The target is the cell division protein ZapA from Eikenella, or possibly one domain of it. The site is a mostly helical surface that mixes hydrophobic and charged side chains, and the binder is a nanobody of 124 residues.

Target sequence: MDSIDIFIDSYLDISFRAMTREGITDDDCDNLINSLSVVKGEYQDKDCIPKKLVNVFIDMLLYLWHCLEQQENIYNNIEQANKLKYLVNQLQYIASSMTAS

Starting nanobody: QVQLVESGGGLVQTGDSLRLSCAASGRTDGTKFMGWFRQAPGKERELVAAILISSGKLYYADFAKGRFTISRDNAKNMLYLRMSSLKPEDTAVYYCAALRFSSSSSYFGFQPYWGQGTQVTVSS

The two are predicted to dock like this:
């Protein structure tokens, strides 16, 4: 299982729970952030990234921001909303750094 | 198009066990999770259990942990929910669900496909 598949599986796991009242944990955030950092390390010297990763990047930040709004506005769970905000910011930073020339 | 047909519901007594089945047909690529939700009268539909298709990882609501078991038979395209130690609070319509990211690919949330539901009633 390559590093991108590990990241995608982690994202799917977390994205499912992020939309529920259960929410996500600090360990969930750390695991997802670390898995993308591993992918970044593998691709930092390359001038391309695989389509399967691009496909995730297209939806990921918007989806997680929607989860943040649901936690804050529907479930009134500010702690979860802040956790998701941190996650989104970290993922955006890593993805941005992977794609900057 | 995904078609989901639930079965196995019924009237049982407190402490009984029951196994729900969901036959899936017309599968579409792109289904990420399959699971069970339930809805009691006057309440919102809530997660019971789900399985991540890619890895087989299992998810349970707190009320289900230790009492309910979700499983999947790929060869038969069947999803199961074994419920044990049933309580009156478990009375609800139980729905099989297939969840995928939005069918328009660039938009939000999981798009659920639901079965018709099967009634589970637990008497005291």

Residues are numbered sequentially along each chain, not by an antibody scheme. All structures and binding effects described here are computed, and none has been measured. Each mutant is made from, and compared with, the best design so far, called the parent sequence.

The starting nanobody has no reliably predicted placement on ZapA, so L99 in its CDR3 has no known partners. What does L99F do? The swap is computed to be highly favorable, and the mutant becomes the parent sequence. F99 lies against target F16 and M19. The larger, flat ring probably gives the loop a hydrophobic anchor that leucine cannot supply.

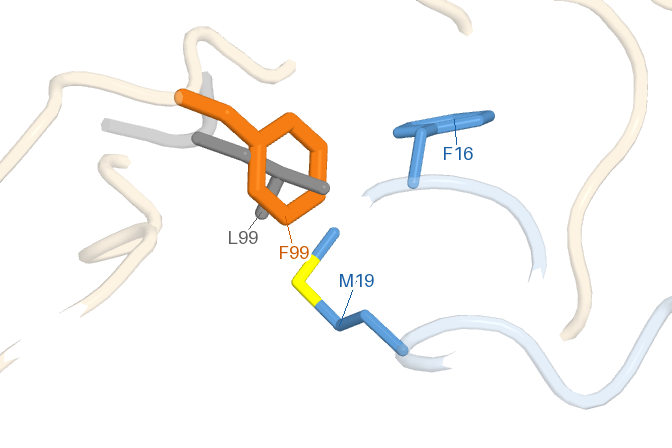
L99F near target F16 and M19, with the old side chain in gray, the new one in orange and target residues in blue. Throughout, dashed lines are the polar contacts of just the one model drawn; the text follows the consensus of the predictions, so the two can differ.

In CDR2, K57 forms a salt bridge with target D13, although the like charge of target R17 is close by. How does K57H fare? It is computed to be strongly unfavorable. Histidine only grazes D13. Being shorter and mostly uncharged, it loses the salt bridge, which seems to matter more than any relief from R17.

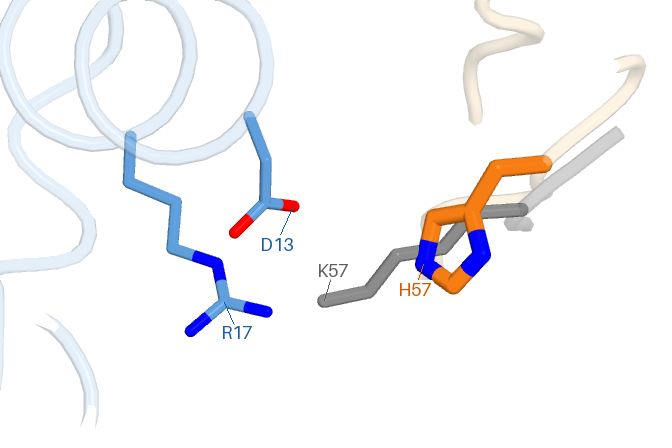
K57H beside target D13 and R17.

F110 in CDR3 rests against target L12, S15, M19 and Y63. What follows from adding a hydroxyl with F110Y? The computed effect is very unfavorable. Tyrosine gains a hydrogen bond to S15 but loses M19, suggesting that the new bond does not pay for poorer hydrophobic packing.

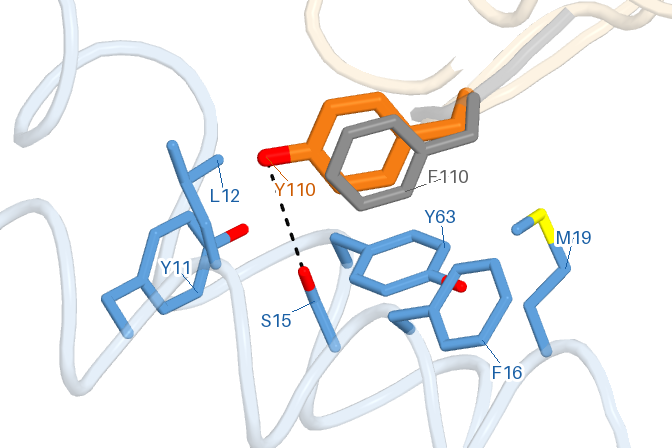
F110Y among target Y11, L12, S15, F16, M19 and Y63.

The nanobody's Y59, in CDR2, hydrogen-bonds to target D13 and touches F16. What happens with Y59M? This swap is computed to be highly unfavorable, and the complex can no longer be placed reliably. Methionine has neither the ring nor the hydroxyl, and either could be helping to position CDR2.

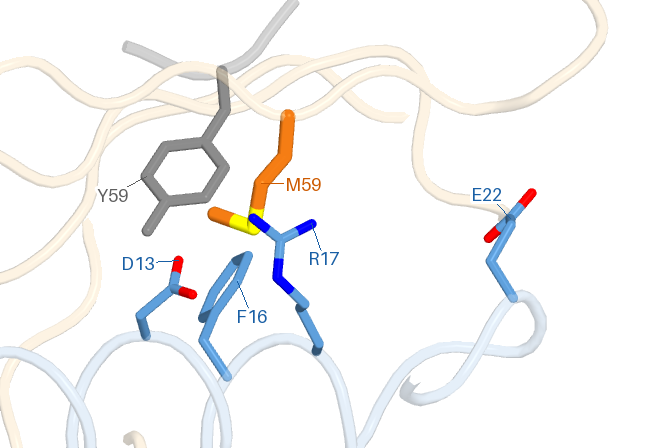
Y59M with target D13, F16, R17 and E22.

F108 in CDR3 lies against target L62 and Y63. What is the effect of F108Y? It is computed to be about neutral, so the parent sequence stays. Tyrosine keeps L62 and trades Y63 for H66. Nearby, the nanobody's F101 moves from target D59 to Y11 and L12, while its S103 gains a backbone hydrogen bond to D59. The loop appears to rearrange without net benefit.

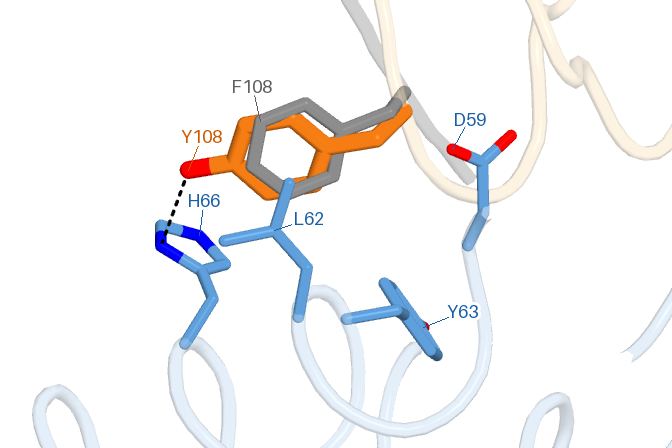
F108Y near target D59, L62, Y63 and H66.

A50 in CDR2 touches target F16, and F108 still meets L62 and Y63. How do A50W and F108W fare together? The pair is computed to make little difference and is not kept. W50 retains F16 and hydrogen-bonds to target E22, while W108 adds H66. However, the nanobody's Y59 gives up D13 and F16 for E22. Gains and losses may cancel, and neither swap can be judged alone.

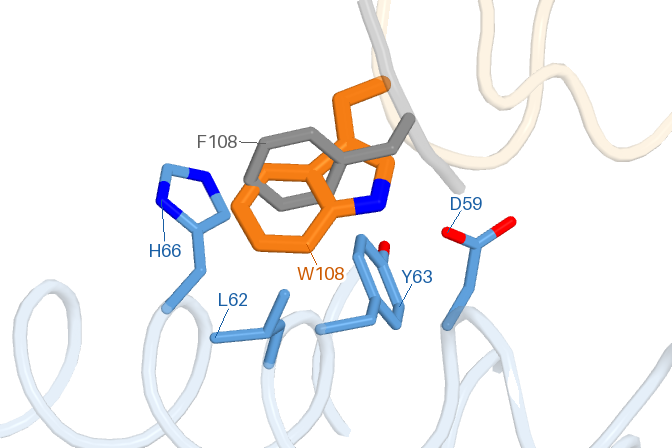
F108W with target D59, L62, Y63 and H66.

S54 in CDR2 makes a hydrogen bond to target D9. What comes of S54H? The swap is computed to be unfavorable. Histidine spreads over target D5, I8, D9 and L12, but the hydrogen bond disappears, and the nanobody's F110 loses L12. One well-placed polar bond seems to be worth more here than broader contact.

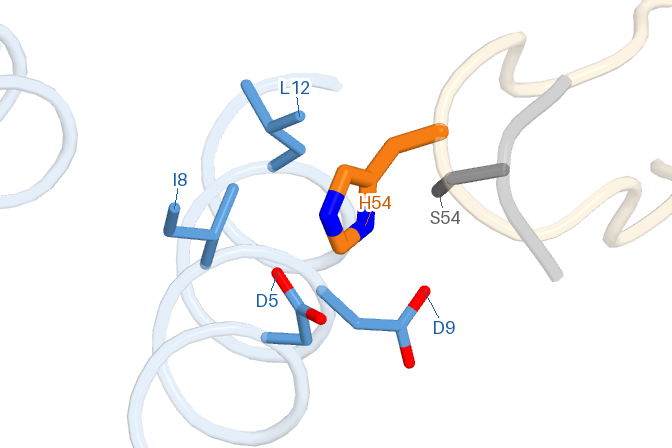
S54H beside target D5, I8, D9 and L12.

F110 remains in contact with target L12, S15, M19 and Y63. What does F110W do there? Its computed effect is essentially neutral, and phenylalanine stays. Tryptophan keeps all these partners and hydrogen-bonds to S15. Unlike tyrosine, it holds on to M19, which may explain why it is tolerated, though the added bond brings no evident gain.

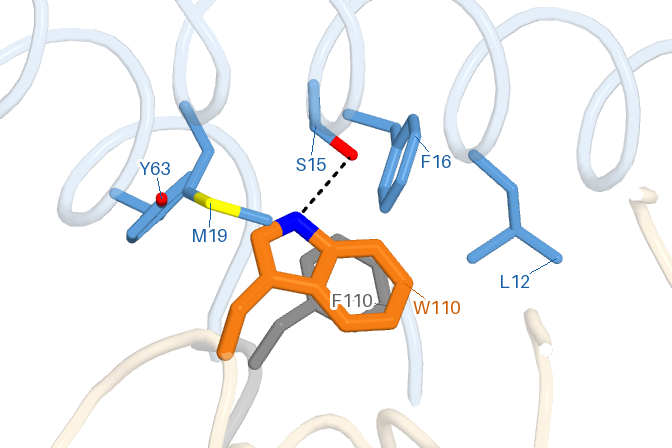
F110W among target L12, S15, F16, M19 and Y63.

What if F108, against target L62 and Y63, is changed by F108I? This is computed to be favorable, and I108 enters the parent sequence. Isoleucine keeps both partners and also touches target D59, while the nanobody's F101 shifts from D59 to Y11. A compact, branched side chain may fit closer to this helix than the aromatic rings do.

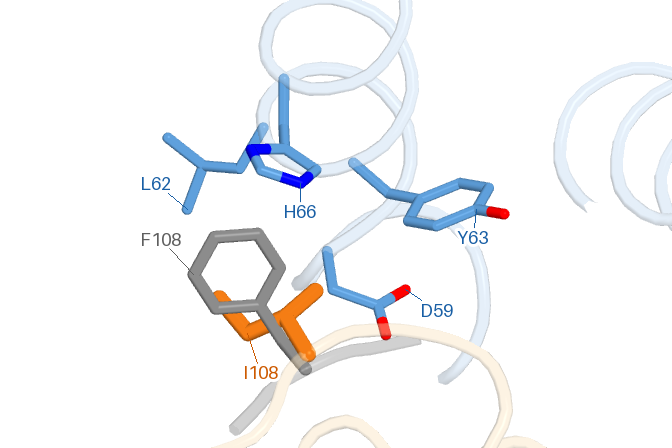
F108I near target D59, L62, Y63 and H66.

K32 in CDR1 leans on target L12. How does the charge reversal K32D turn out? It is computed to be unfavorable. Aspartate still touches L12, so the contacts do not explain the result. A negative charge may simply be unwelcome near a helix that carries D9 and D13.

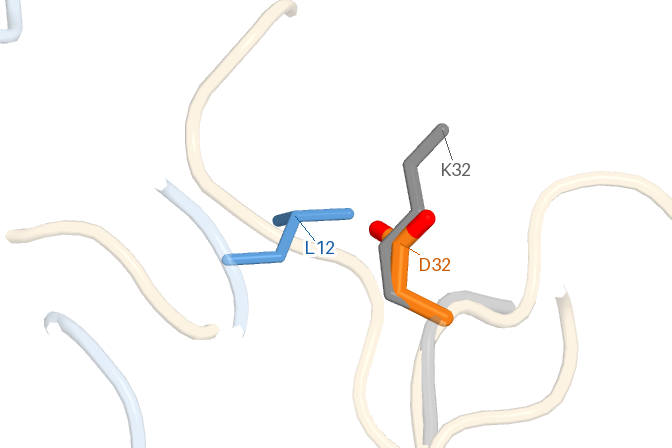
K32D beside target L12.

In the current parent sequence, F110 sits against target S15, F16 and M19. What about F110M? The computed outcome is unfavorable. Methionine reaches the same residues, so the partners alone offer no explanation. A flexible chain perhaps fills this space less firmly than the ring of phenylalanine or tryptophan.

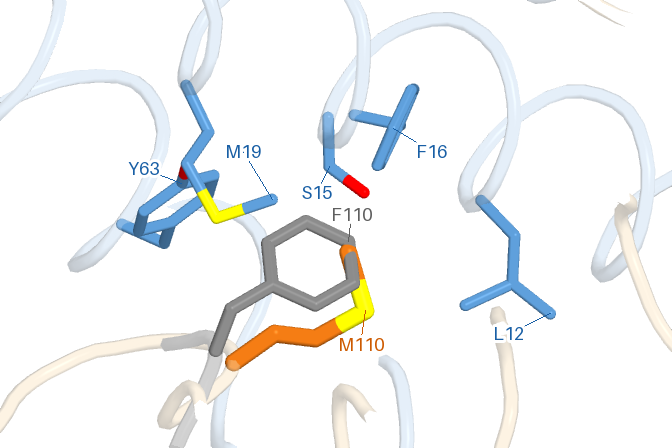
F110M among target L12, S15, F16, M19 and Y63.

The nanobody's Y59 hydrogen-bonds to target D13 and touches F16, while G109 in CDR3 just brushes target D59 and Y63. What do Y59E and G109Y do together? The combination is computed to be strongly unfavorable, leaving no dependable model of the complex. Glutamate could be repelled by target D13 and E22, and tyrosine could crowd the loop, but this mutant cannot separate the two effects.

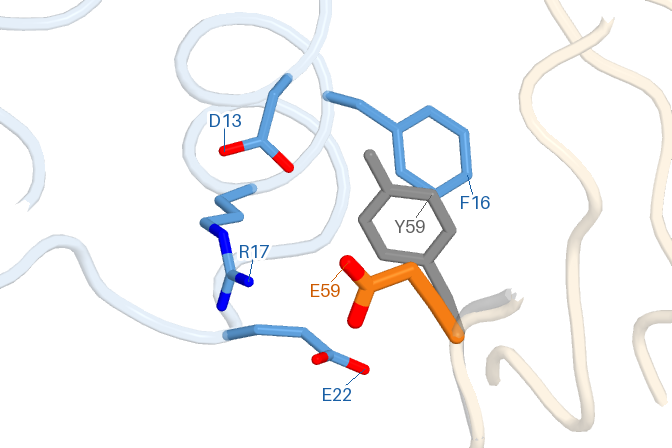
Y59E, laid onto the earlier design's pose, with target D13, F16, R17 and E22.

The small A50 touches only target F16. What is the result of A50R? The swap is computed to be favorable and is carried forward. Arginine keeps F16 and forms salt bridges with target D13 and E22, which apparently outweigh the nearness of R17. The nanobody's Y59 moves from D13 to E22, and its S103 gains a hydrogen bond to target D59. Tryptophan also reached E22, but lacked a charge to match these acids.

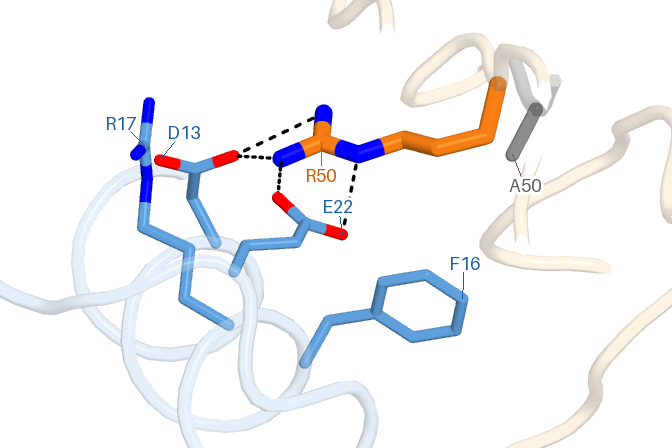
A50R with target D13, F16, R17 and E22.

G109 now makes only slight contact with target Y63. How does G109F fare? It is computed to be highly unfavorable. The ring finds no stable partner, and its neighbors are disturbed: F101 loses target Y63, S103 loses its bond to D59, and I108 loses L62. The loop may depend on glycine's small size or backbone freedom.

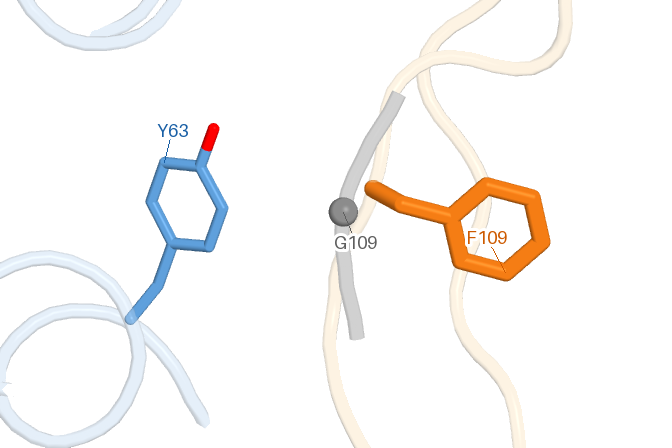
G109F near target Y63.

F101 in CDR3 rests on target Y63. What does F101L bring? The change is computed to be unfavorable. Leucine leaves Y63 and only skims target L12. The nanobody's S106 and Y107 form new hydrogen bonds to target D59 and Y11, but S103 loses its bond and I108 loses Y63. A large ring at position 101 probably helps hold the loop against Y63.

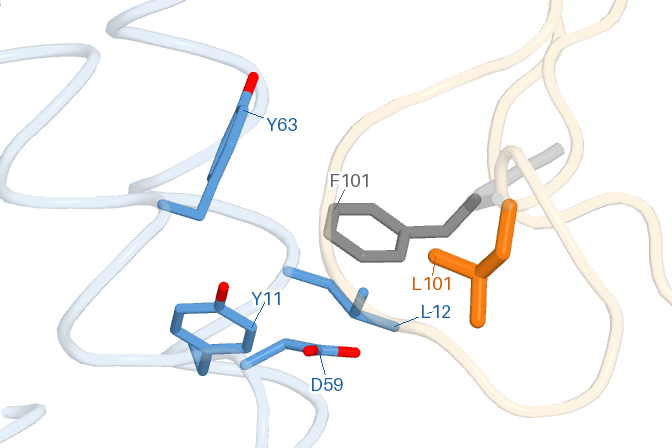
F101L among target Y11, L12, D59 and Y63.

The nanobody's Y59 now lies against target E22. What happens with Y59K? This mutant is computed to be unfavorable. Lysine does form a salt bridge with E22, but the framework residue L47 loses contact with that glutamate. Together with the methionine result, this suggests that tyrosine's shape matters and that an opposite charge cannot replace it.

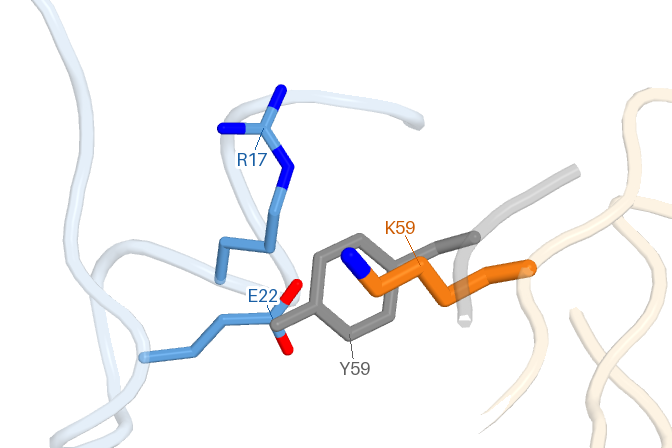
Y59K beside target R17 and E22.

G109 still lies at the edge of target Y63. What is the effect of a polar side chain, G109Q? It is computed to be unfavorable. Glutamine hydrogen-bonds to target Y11 and S15 and touches Y63. As with phenylalanine, though, F101 loses Y63 and S103 loses D59, here bonding to target N55 instead. Adding a side chain seems to displace the loop even when it makes contacts of its own.

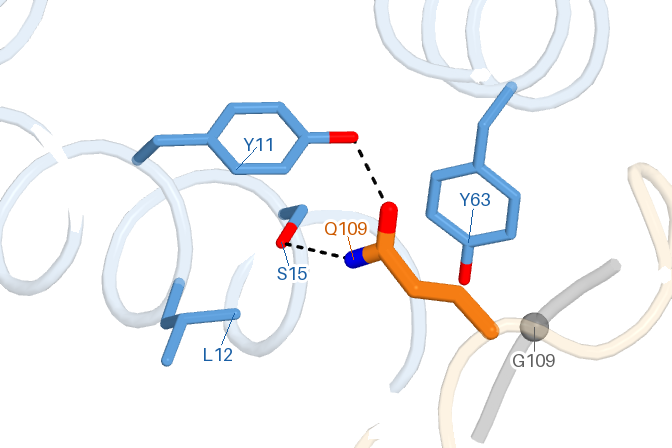
G109Q among target Y11, L12, S15 and Y63.

F33 in CDR1 sits against target L12 and F16. How does F33H compare? The computed effect is strongly unfavorable. Histidine keeps F16 and hydrogen-bonds to the backbone of L12, but the nanobody's F99 and F110 both lose target M19. A smaller, more polar ring probably unsettles the whole hydrophobic cluster.

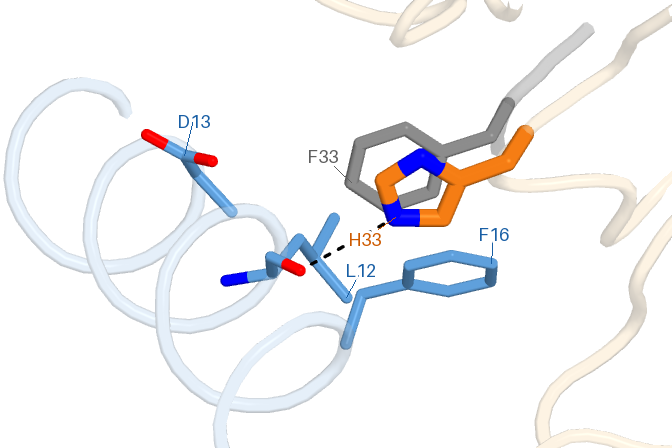
F33H with target L12, D13 and F16.

L52 in CDR2 touches target D9, and F101 rests on Y63. What comes of combining L52M and F101W? The pair is computed to be favorable, and both swaps are kept. M52 stays against D9, while W101 keeps Y63 and extends to target Y11 and L12, although I108 loses L62. The wider ring is a plausible contributor, in line with the leucine result, but neither swap is tested alone.

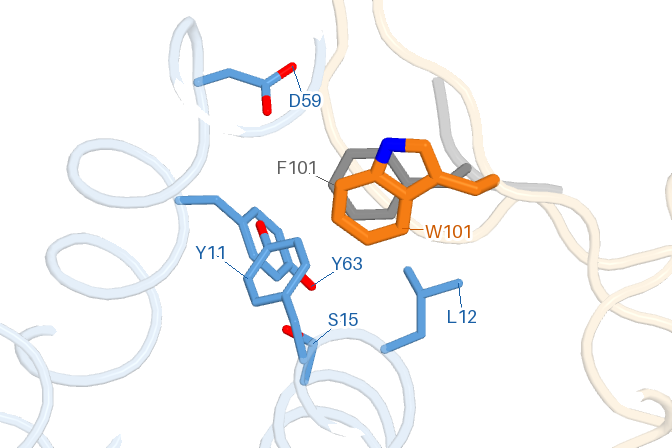
F101W among target Y11, L12, S15, D59 and Y63.

This last mutant is the best design overall, carrying A50R, L52M, L99F, F101W and F108I. It is predicted to bind far better than the starting nanobody, with a confidently modelled interface.

Final nanobody: QVQLVESGGGLVQTGDSLRLSCAASGRTDGTKFMGWFRQAPGKERELVARIMISSGKLYYADFAKGRFTISRDNAKNMLYLRMSSLKPEDTAVYYCAAFRWSSSSSYIGFQPYWGQGTQVTVSS

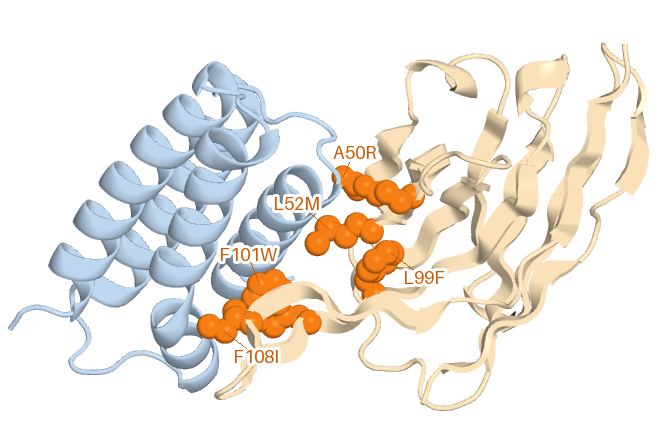
The whole final complex, with the target in pale blue, the nanobody in pale orange and the side chains that differ from the start as orange spheres.

The predictions favor a binder that covers ZapA's L12, F16 and M19 with aromatic rings, supplied here by F33, F99 and F110. Tryptophan is tolerated at 110, whereas tyrosine and methionine are not. Around target Y63, they favor a large aromatic at 101, a compact hydrophobic residue at 108 and glycine at 109.

On the acidic side, the predictions favor long, positive side chains: R50 between target D13 and E22, and K57 against D13. Small hydroxyl groups complete the interface, with S54 bonding to target D9 and S103 to target D59. Tyrosine is preferred at nanobody position 59.

The changes to avoid are histidine at 33, 54 or 57, a negative charge at 32, a smaller side chain at 101 and added bulk at 109. In these models, a new hydrogen bond or salt bridge is no gain if it disturbs the packing around it.